The surface of SdhE, a bacterial FAD assembly factor, posed a problem of mixed chemistry. At the site considered here, alanines and leucines lay among acidic and basic side chains on helices and adjoining loops, so a binder had to cover apolar groups while accommodating charges of both signs. All structures and binding outcomes below came from computation, and none was measured.

Target sequence: MPQPETSERRKRLLHRSRYRGCLEADILLGRFAAAHLPAFDDRLLDQFEALLEEPDVDILAWVTGRLPVPARHDNDVMHLLRRFRPAG

Starting nanobody (VHH) sequence: EVQLVESGGGQVETGGSLRLSCQASGSLDDIDLVAWFRQRPGKEREFVATIMIETGRTTYGSSVKGRFTISRDNAKSTVYLQMNSLKPEDTAVYYCYAILPPSSSWGQGTQVTVSS

Co-folded model of the target and the binder:
């Protein structure tokens, strides 16, 4: 299976997604990044990078619906992320 | 997981057109996105185009923007890449890629060769 091409920016974002220090966030964001980042343009990469600046507890609460998504992250990346981990 | 079958590759002259197809083994409804990538001779695989299935939003790599169009036909569970104004540097193996959470899948690839 061919591997998706990664740029330096994509490599950095993947690393930040996999190694956050919270197991649930590492798995969710790491798997999401591995699958999506190769297909993201600069706009979507910007949205994802901004999301990664947030605390893991907040990200997980938004993704699961325990807290409403703030307007600043109400975007395509959040939509894709919530579909990637549907509420269960 | 989803199985992907590409078709439509072949040889075409510079300036010509081809349409690639990527047929998914099931409904597109659960798929987040479908993308095309290509690997040119001696180069790393590169992004070509993406369509987000729910919204229909499309995104293109800079080298193909304006010449290639990604689209879908949900009834046929198929995503297309219309390639116009082809150049020799578009010669590559083209791969379909789909994200069906929590997994992703690659097609087998289809060769596109653009001759002078």
């Amino acid at each position: 299976m061919p591997q998706p091409e990664t740029s330096e920016r994509r490599k950095r974002l993947l690393h930040r997604s996999r190694y956050r220090g919270c197991l649930e966030a590492d798995i969710l964001l790491g798997r999401f990044a591995a699958a999506h980042l190769p297909a993201f343009d600069d706009r979507l990469l910007d949205q994802f990078e901004a999301l990664l600046e947030e605390p893991d507890v907040d990200i997980l609460a938004w993704v699961t619906g325990r807290l409403p998504v703030p307007a600043r992250h109400d975007n395509d990346v959040m939509h894709l992320l919530r579909r990637f981990r549907p509420a269960g | 997981e989803v199985q992907l079958v590409e078709s439509g590759g072949g040889q075409v002259e510079t300036g010509g057109s081809l349409r690639l197809s990527c047929q998914a083994s099931g409904s597109l409804d659960d798929i987040d996105l479908v993308a095309w990538f290509r690997q040119r001779p001696g180069k790393e695989r590169e992004f070509v185009a993406t369509i987000m299935i729910e919204t229909g939003r499309t995104t293109y790599g800079s080298s193909v923007k304006g010449r290639f169009t990604i689209s879908r036909d949900n009834a046929k569970s198929t995503v297309y890449l219309q390639m116009n104004s082809l150049k020799p540097e578009d010669t590559a193996v083209y791969y379909c890629y789909a994200i069906l959470p929590p997994s992703s899948s690659w097609g087998q690839g289809t060769q596109v060769t653009v001759s002078s």

Residues were numbered sequentially along each chain, without an antibody numbering scheme. In the starting model, the binder's CDR1 lay against target A39, L80 and R83, and framework F37 and F47 covered target A39. CDR2 stretched from target A39 across L44 and D76 to R83, while CDR3 met target A35, H36, R83 and F84. Each trial mutated the incumbent, meaning the best design up to that point.

In trial 1, the D30N/Y97L variant was predicted to be a worse binder than the starting design and was discarded. D30 in CDR1 had made a backbone hydrogen bond with target R83, and Y97 in CDR3 had hydrogen-bonded to the backbone of target A35. The variant could not be docked with confidence. Losing a negative charge or the tyrosine hydroxyl might have mattered, but the effects were not separated.

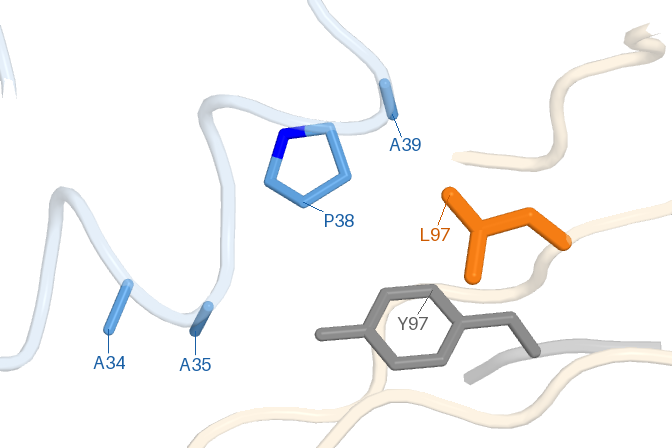
Y97L near target A35, P38 and A39, with the old side chain in gray, the new one in orange and target residues in blue. Dashes in these pictures mark polar contacts in a single prediction; the text follows the consensus of the predictions, so the two can differ.

After Y97K alone in trial 2, the predicted affinity was far lower, and the starting design was kept. Again no reliable pose emerged. Lysine can donate hydrogen bonds but is flexible and charged, and the results with both replacements suggested that a rigid ring presenting a hydroxyl suited the backbone of target A35.

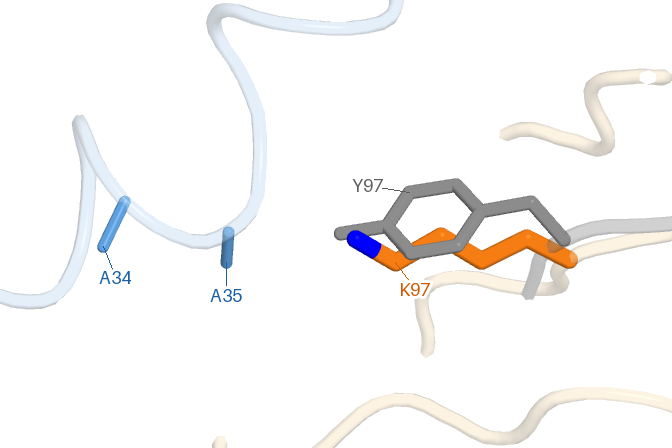
Y97K beside target A34 and A35.

T55S, in trial 3, was predicted to enhance affinity and gave the new incumbent. The mutation removed a methyl group from CDR2 while keeping the hydroxyl. Neither residue touched the target consistently, so the contacts did not explain the gain.

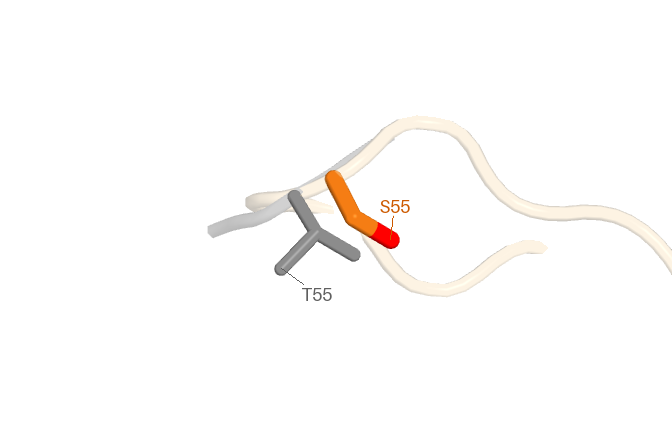
T55S, with no target residue close enough to be drawn.

The R57Y variant of trial 4 was a worse binder than the incumbent in the model and was set aside. R57 in CDR2 had formed a salt bridge with target D76 while lying against the like-charged target R43. Tyrosine packed on and hydrogen-bonded to R43 but gave up the bridge. In this background, relief of the repulsion apparently did not repay that loss.

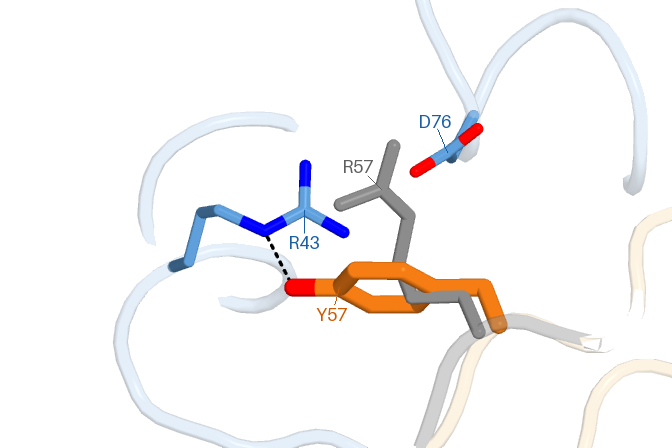
R57Y with target R43 and D76.

After D32Y and R57D in trial 5, the computed affinity was lower, and neither was retained. D32 in CDR1 had packed on target L80 and R83 and formed a salt bridge with the latter. The binder now adopted a different pose, in which Y32 hydrogen-bonded to target D41 and R43 and also lay against L44. D57 found no lasting partner, despite a charge complementary to target R43. Removing the salt bridges at both positions may have released the original orientation.

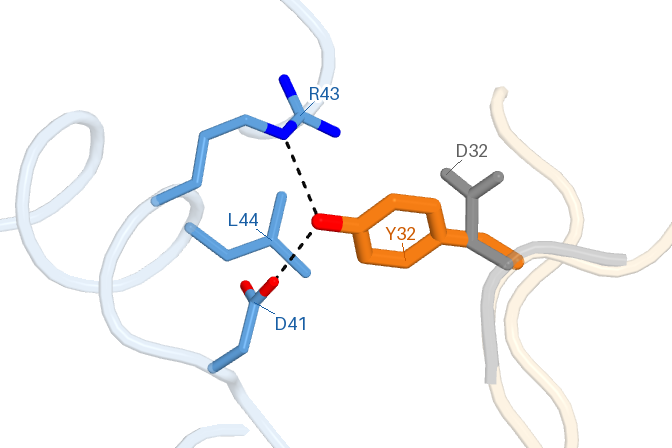
D32Y with target D41, R43 and L44, the old binder being laid onto the new pose.

L33F with I99F, in trial 6, was predicted to reduce affinity greatly and was rejected. L33 in CDR1 had only grazed target H36 and A39, whereas I99 in CDR3 had packed on target A35 and H36. The new pose was too uncertain to interpret, although added aromatic bulk against this helix could have crowded the interface.

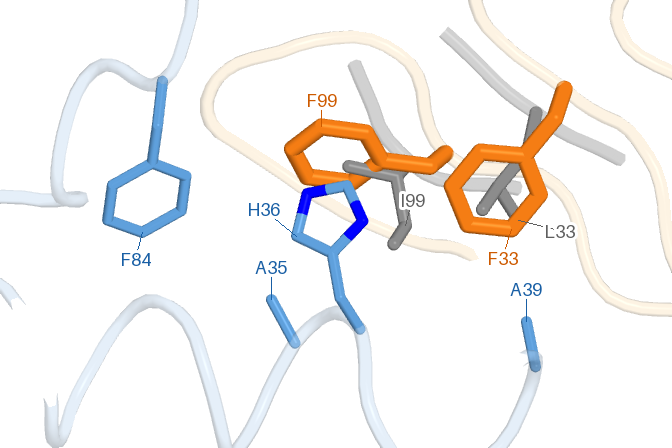
I99F and L33F with target A35, H36, A39 and F84.

In trial 7, the D32I/L33M variant was modelled as a far worse binder and was dropped. No trustworthy complex was obtained. Isoleucine could not reproduce the salt bridge from D32 to target R83, a plausible cost, but methionine in place of the lightly engaged L33 might also have contributed.

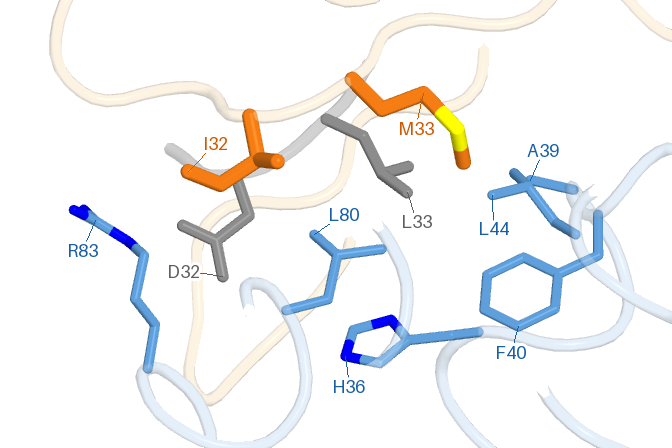
D32I and L33M with target H36, A39, L80 and R83.

After T50I in trial 8, the expected affinity was far lower, leaving the incumbent in place. T50 in CDR2 had hydrogen-bonded to the backbone of target A39, and the variant lacked a confident placement. Isoleucine keeps the branching of threonine but is larger and has no hydroxyl, so it probably fitted poorly against this polar backbone group.

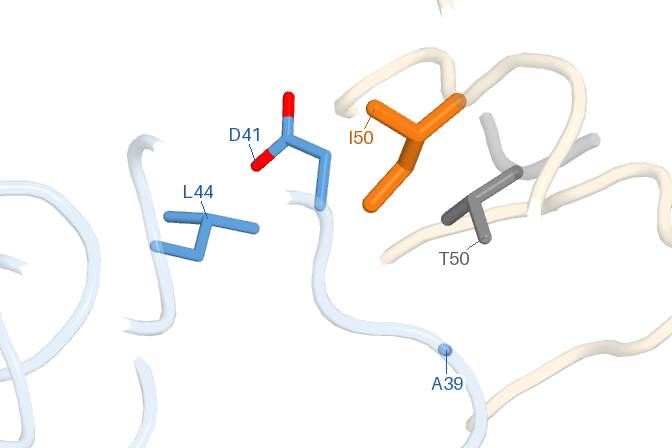
T50I with target A39, D41 and L44.

P102V, in trial 9, was predicted to leave affinity about the same and was not adopted. P102 in CDR3 had scarcely reached target F84. Valine packed on target R85, and the neighbouring P101 gained a backbone-to-backbone hydrogen bond with that residue. However, the binder lost the D30 bond to target R83, the packing of R57 on target R43 and that of I99 on target A35. These changes seemed to cancel.

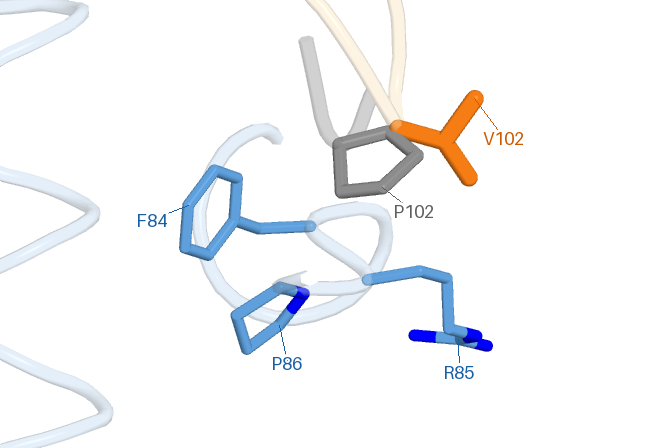
P102V with target F84, R85 and P86.

The E54H variant of trial 10 was predicted to be a better binder and became the incumbent. E54 in CDR2 had hydrogen-bonded to target H79, whereas histidine made no persistent contact. Further along the same CDR, T59 gained a hydrogen bond to target D41. The benefit may therefore have been indirect, arising from a small repositioning of the loop.

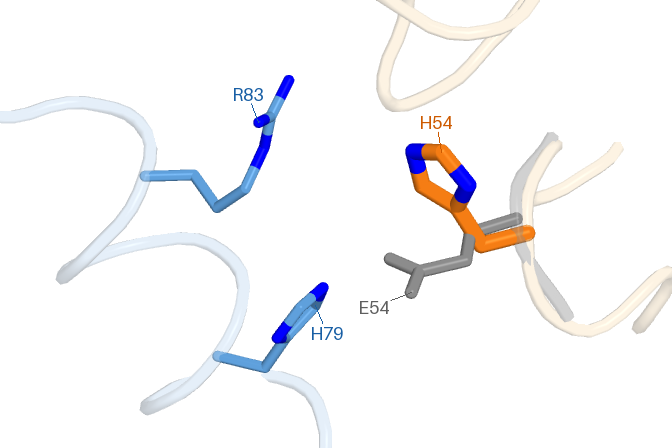
E54H with target H79 and R83.

After M52L and P102Y in trial 11, the predicted affinity was higher, and both were carried forward. In CDR2, M52 had packed on target L80, while leucine lay on target L44 and D76. In CDR3, P102 had by then rested on target P86, while tyrosine covered target R85 and G88. Binder L33 now packed on target A39, and P101 formed the backbone bond with target R85. Lost were the hydrogen bonds from D30 to target R83 and from T59 to target D41, along with the packing of R57 on target R43. Leucine suits an apolar neighbour and an aromatic ring can lie along an arginine, but neither mutation could be credited alone.

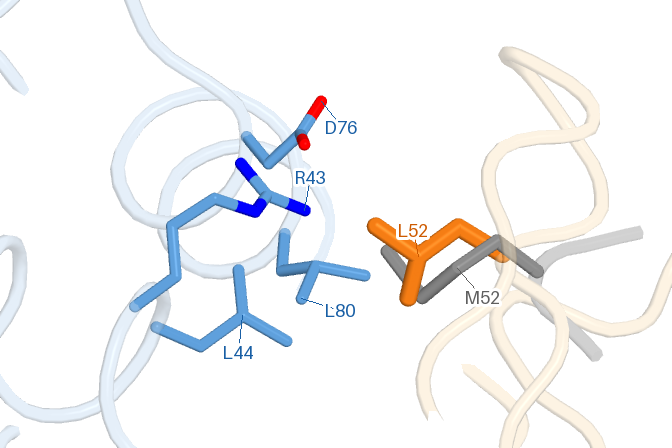
M52L with target R43, L44, D76 and L80.

R57Y with L100D, in trial 12, was predicted to enhance affinity, and the pair entered the incumbent. The salt bridge from R57 to target D76 disappeared, as did the repulsion with target R43. This time Y57 hydrogen-bonded to target D41 and packed across D41, R43 and L44. Binder S55 took up a hydrogen bond with target D76, L52 reached target L80, and L33 reached target F40. Position 100 in CDR3 made no stable contact as either residue. The contrast with trial 4 suggested that tyrosine depended on its surroundings, perhaps on D76 finding another partner, although L100D could also have contributed.

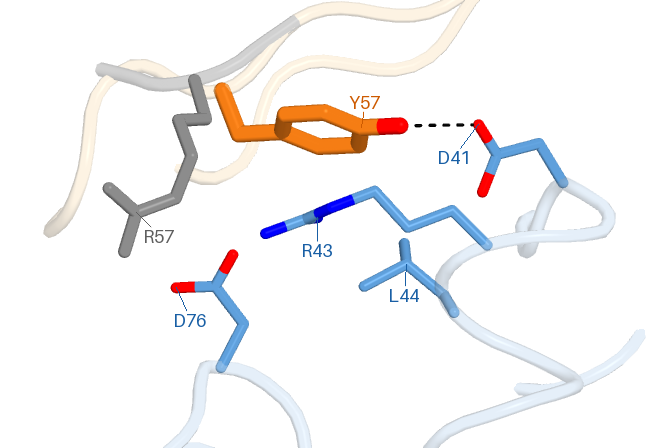
R57Y with target D41, R43, L44 and D76.

In trial 13, the Y102W variant was about as good a binder as the incumbent by prediction, and tyrosine was retained. Both rings packed on target R85, so the larger indole apparently offered nothing further at this CDR3 position.

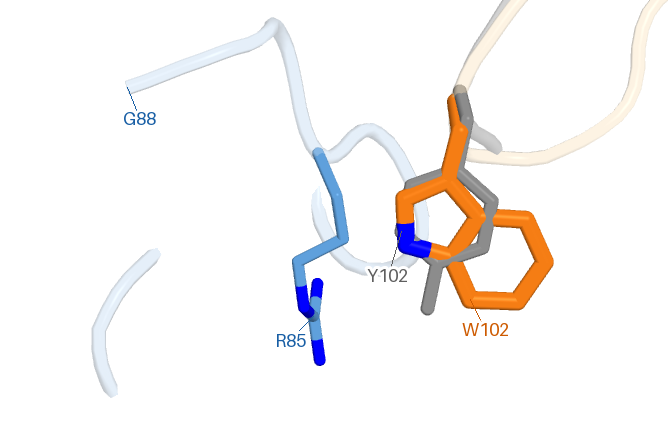
Y102W with target R85 and G88.

After I99V and S103G in trial 14, the modelled affinity was essentially unchanged, and the incumbent stayed. Valine packed on target A35 and H36 as isoleucine had, suggesting that a slightly shorter branched side chain sufficed. Position 103, also in CDR3, had no regular contact before or after.

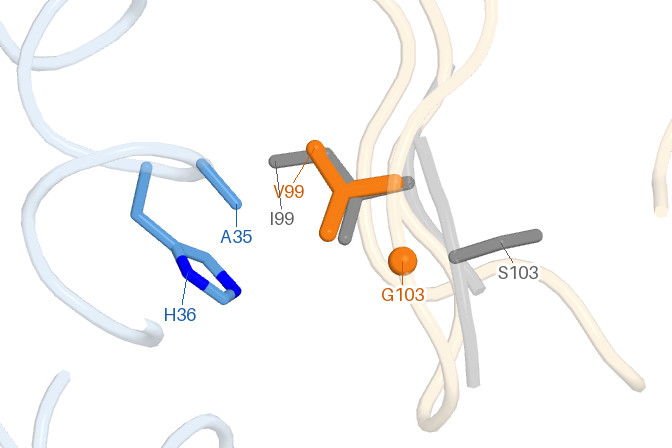
I99V and S103G with target A35 and H36.

I99V with S104P, in trial 15, was predicted to roughly preserve affinity and was not carried forward. V99 again lay on target A35 and H36. Proline brought the previously unengaged CDR3 position 104 against target A35, without evident benefit.

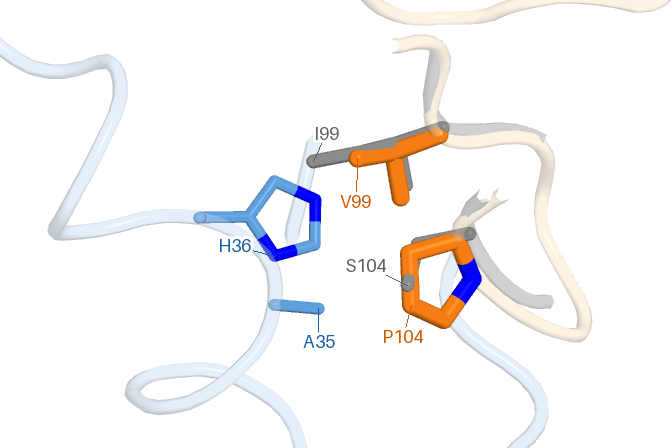
I99V and S104P with target A35 and H36.

The Y57F/P101I variant of trial 16 was predicted to be a far worse binder and was discarded. In CDR3, I101 kept the proline's packing on target R83 and its backbone bond with R85. In CDR2, F57 lost the hydrogen bond to target D41 and packed only on R43. Binder H54 moved from target H79 to R83, L52 left target L80, and S55 lost its bond to target D76. This pattern pointed to the missing hydroxyl, although a cost from removing the rigid proline could not be excluded.

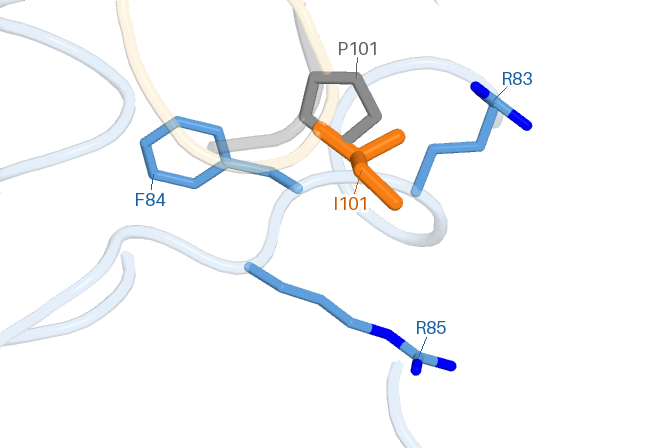
P101I with target R83, F84 and R85.

After T59H in trial 17, the computed affinity was about the same, and threonine was kept. T59 in CDR2 had packed on and hydrogen-bonded to target D41. Histidine remained engaged there, bonded to the backbone of target A39 and packed on target F40. Binder L33 meanwhile lost contact with F40, which may have offset the additions.

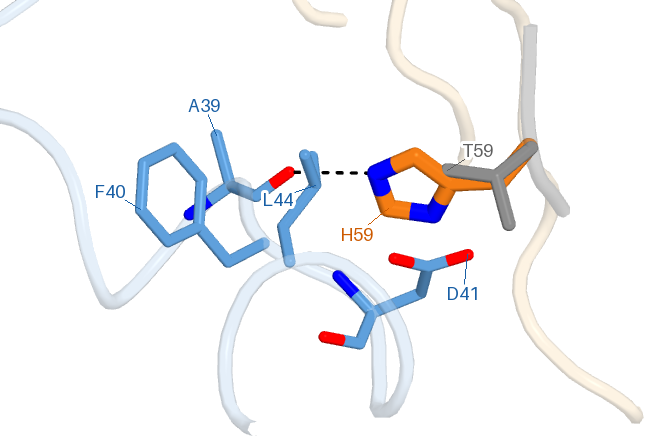
T59H with target A39, F40, D41 and L44.

The best design overall was that of trial 12, carrying M52L, E54H, T55S, R57Y, L100D and P102Y. It was predicted to bind far better than the starting design, with a confidently modelled interface.

Final sequence: EVQLVESGGGQVETGGSLRLSCQASGSLDDIDLVAWFRQRPGKEREFVATILIHSGYTTYGSSVKGRFTISRDNAKSTVYLQMNSLKPEDTAVYYCYAIDPYSSSWGQGTQVTVSS

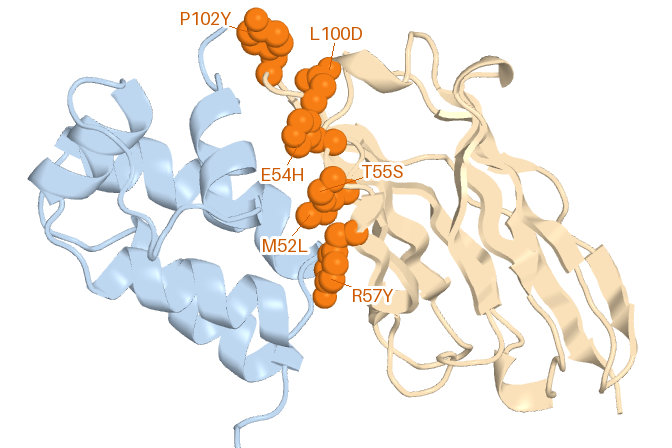
The final complex, with the target in pale blue, the binder in pale orange and side chains that differ from the start as orange spheres.

Taken together, the predictions favored hydroxyl groups at binder T50 and Y97, directed at the backbone of target A39 and A35, and an acidic D32 paired with target R83. Apolar side chains surrounded these anchors: L33, F37 and F47 around target A39, isoleucine or valine at position 99 on target A35 and H36, and L52 on target L44 and L80. In the final CDR2, the models favored Y57 spanning target D41, R43 and L44, with S55 serving target D76, H54 resting on target H79, and threonine or histidine at position 59 meeting target D41. In CDR3, they favored P101 beside target R83 and tyrosine or tryptophan at position 102 along target R85.

The predictions argued most directly against isoleucine at binder position 50 and lysine at 97. Paired mutations also cautioned against removing the charge of D32, placing phenylalanines at 33 and 99, or replacing Y57 and P101 together with phenylalanine and isoleucine. Additional contacts alone did not reliably raise predicted affinity, and tyrosine at position 57 was favored only alongside other changes.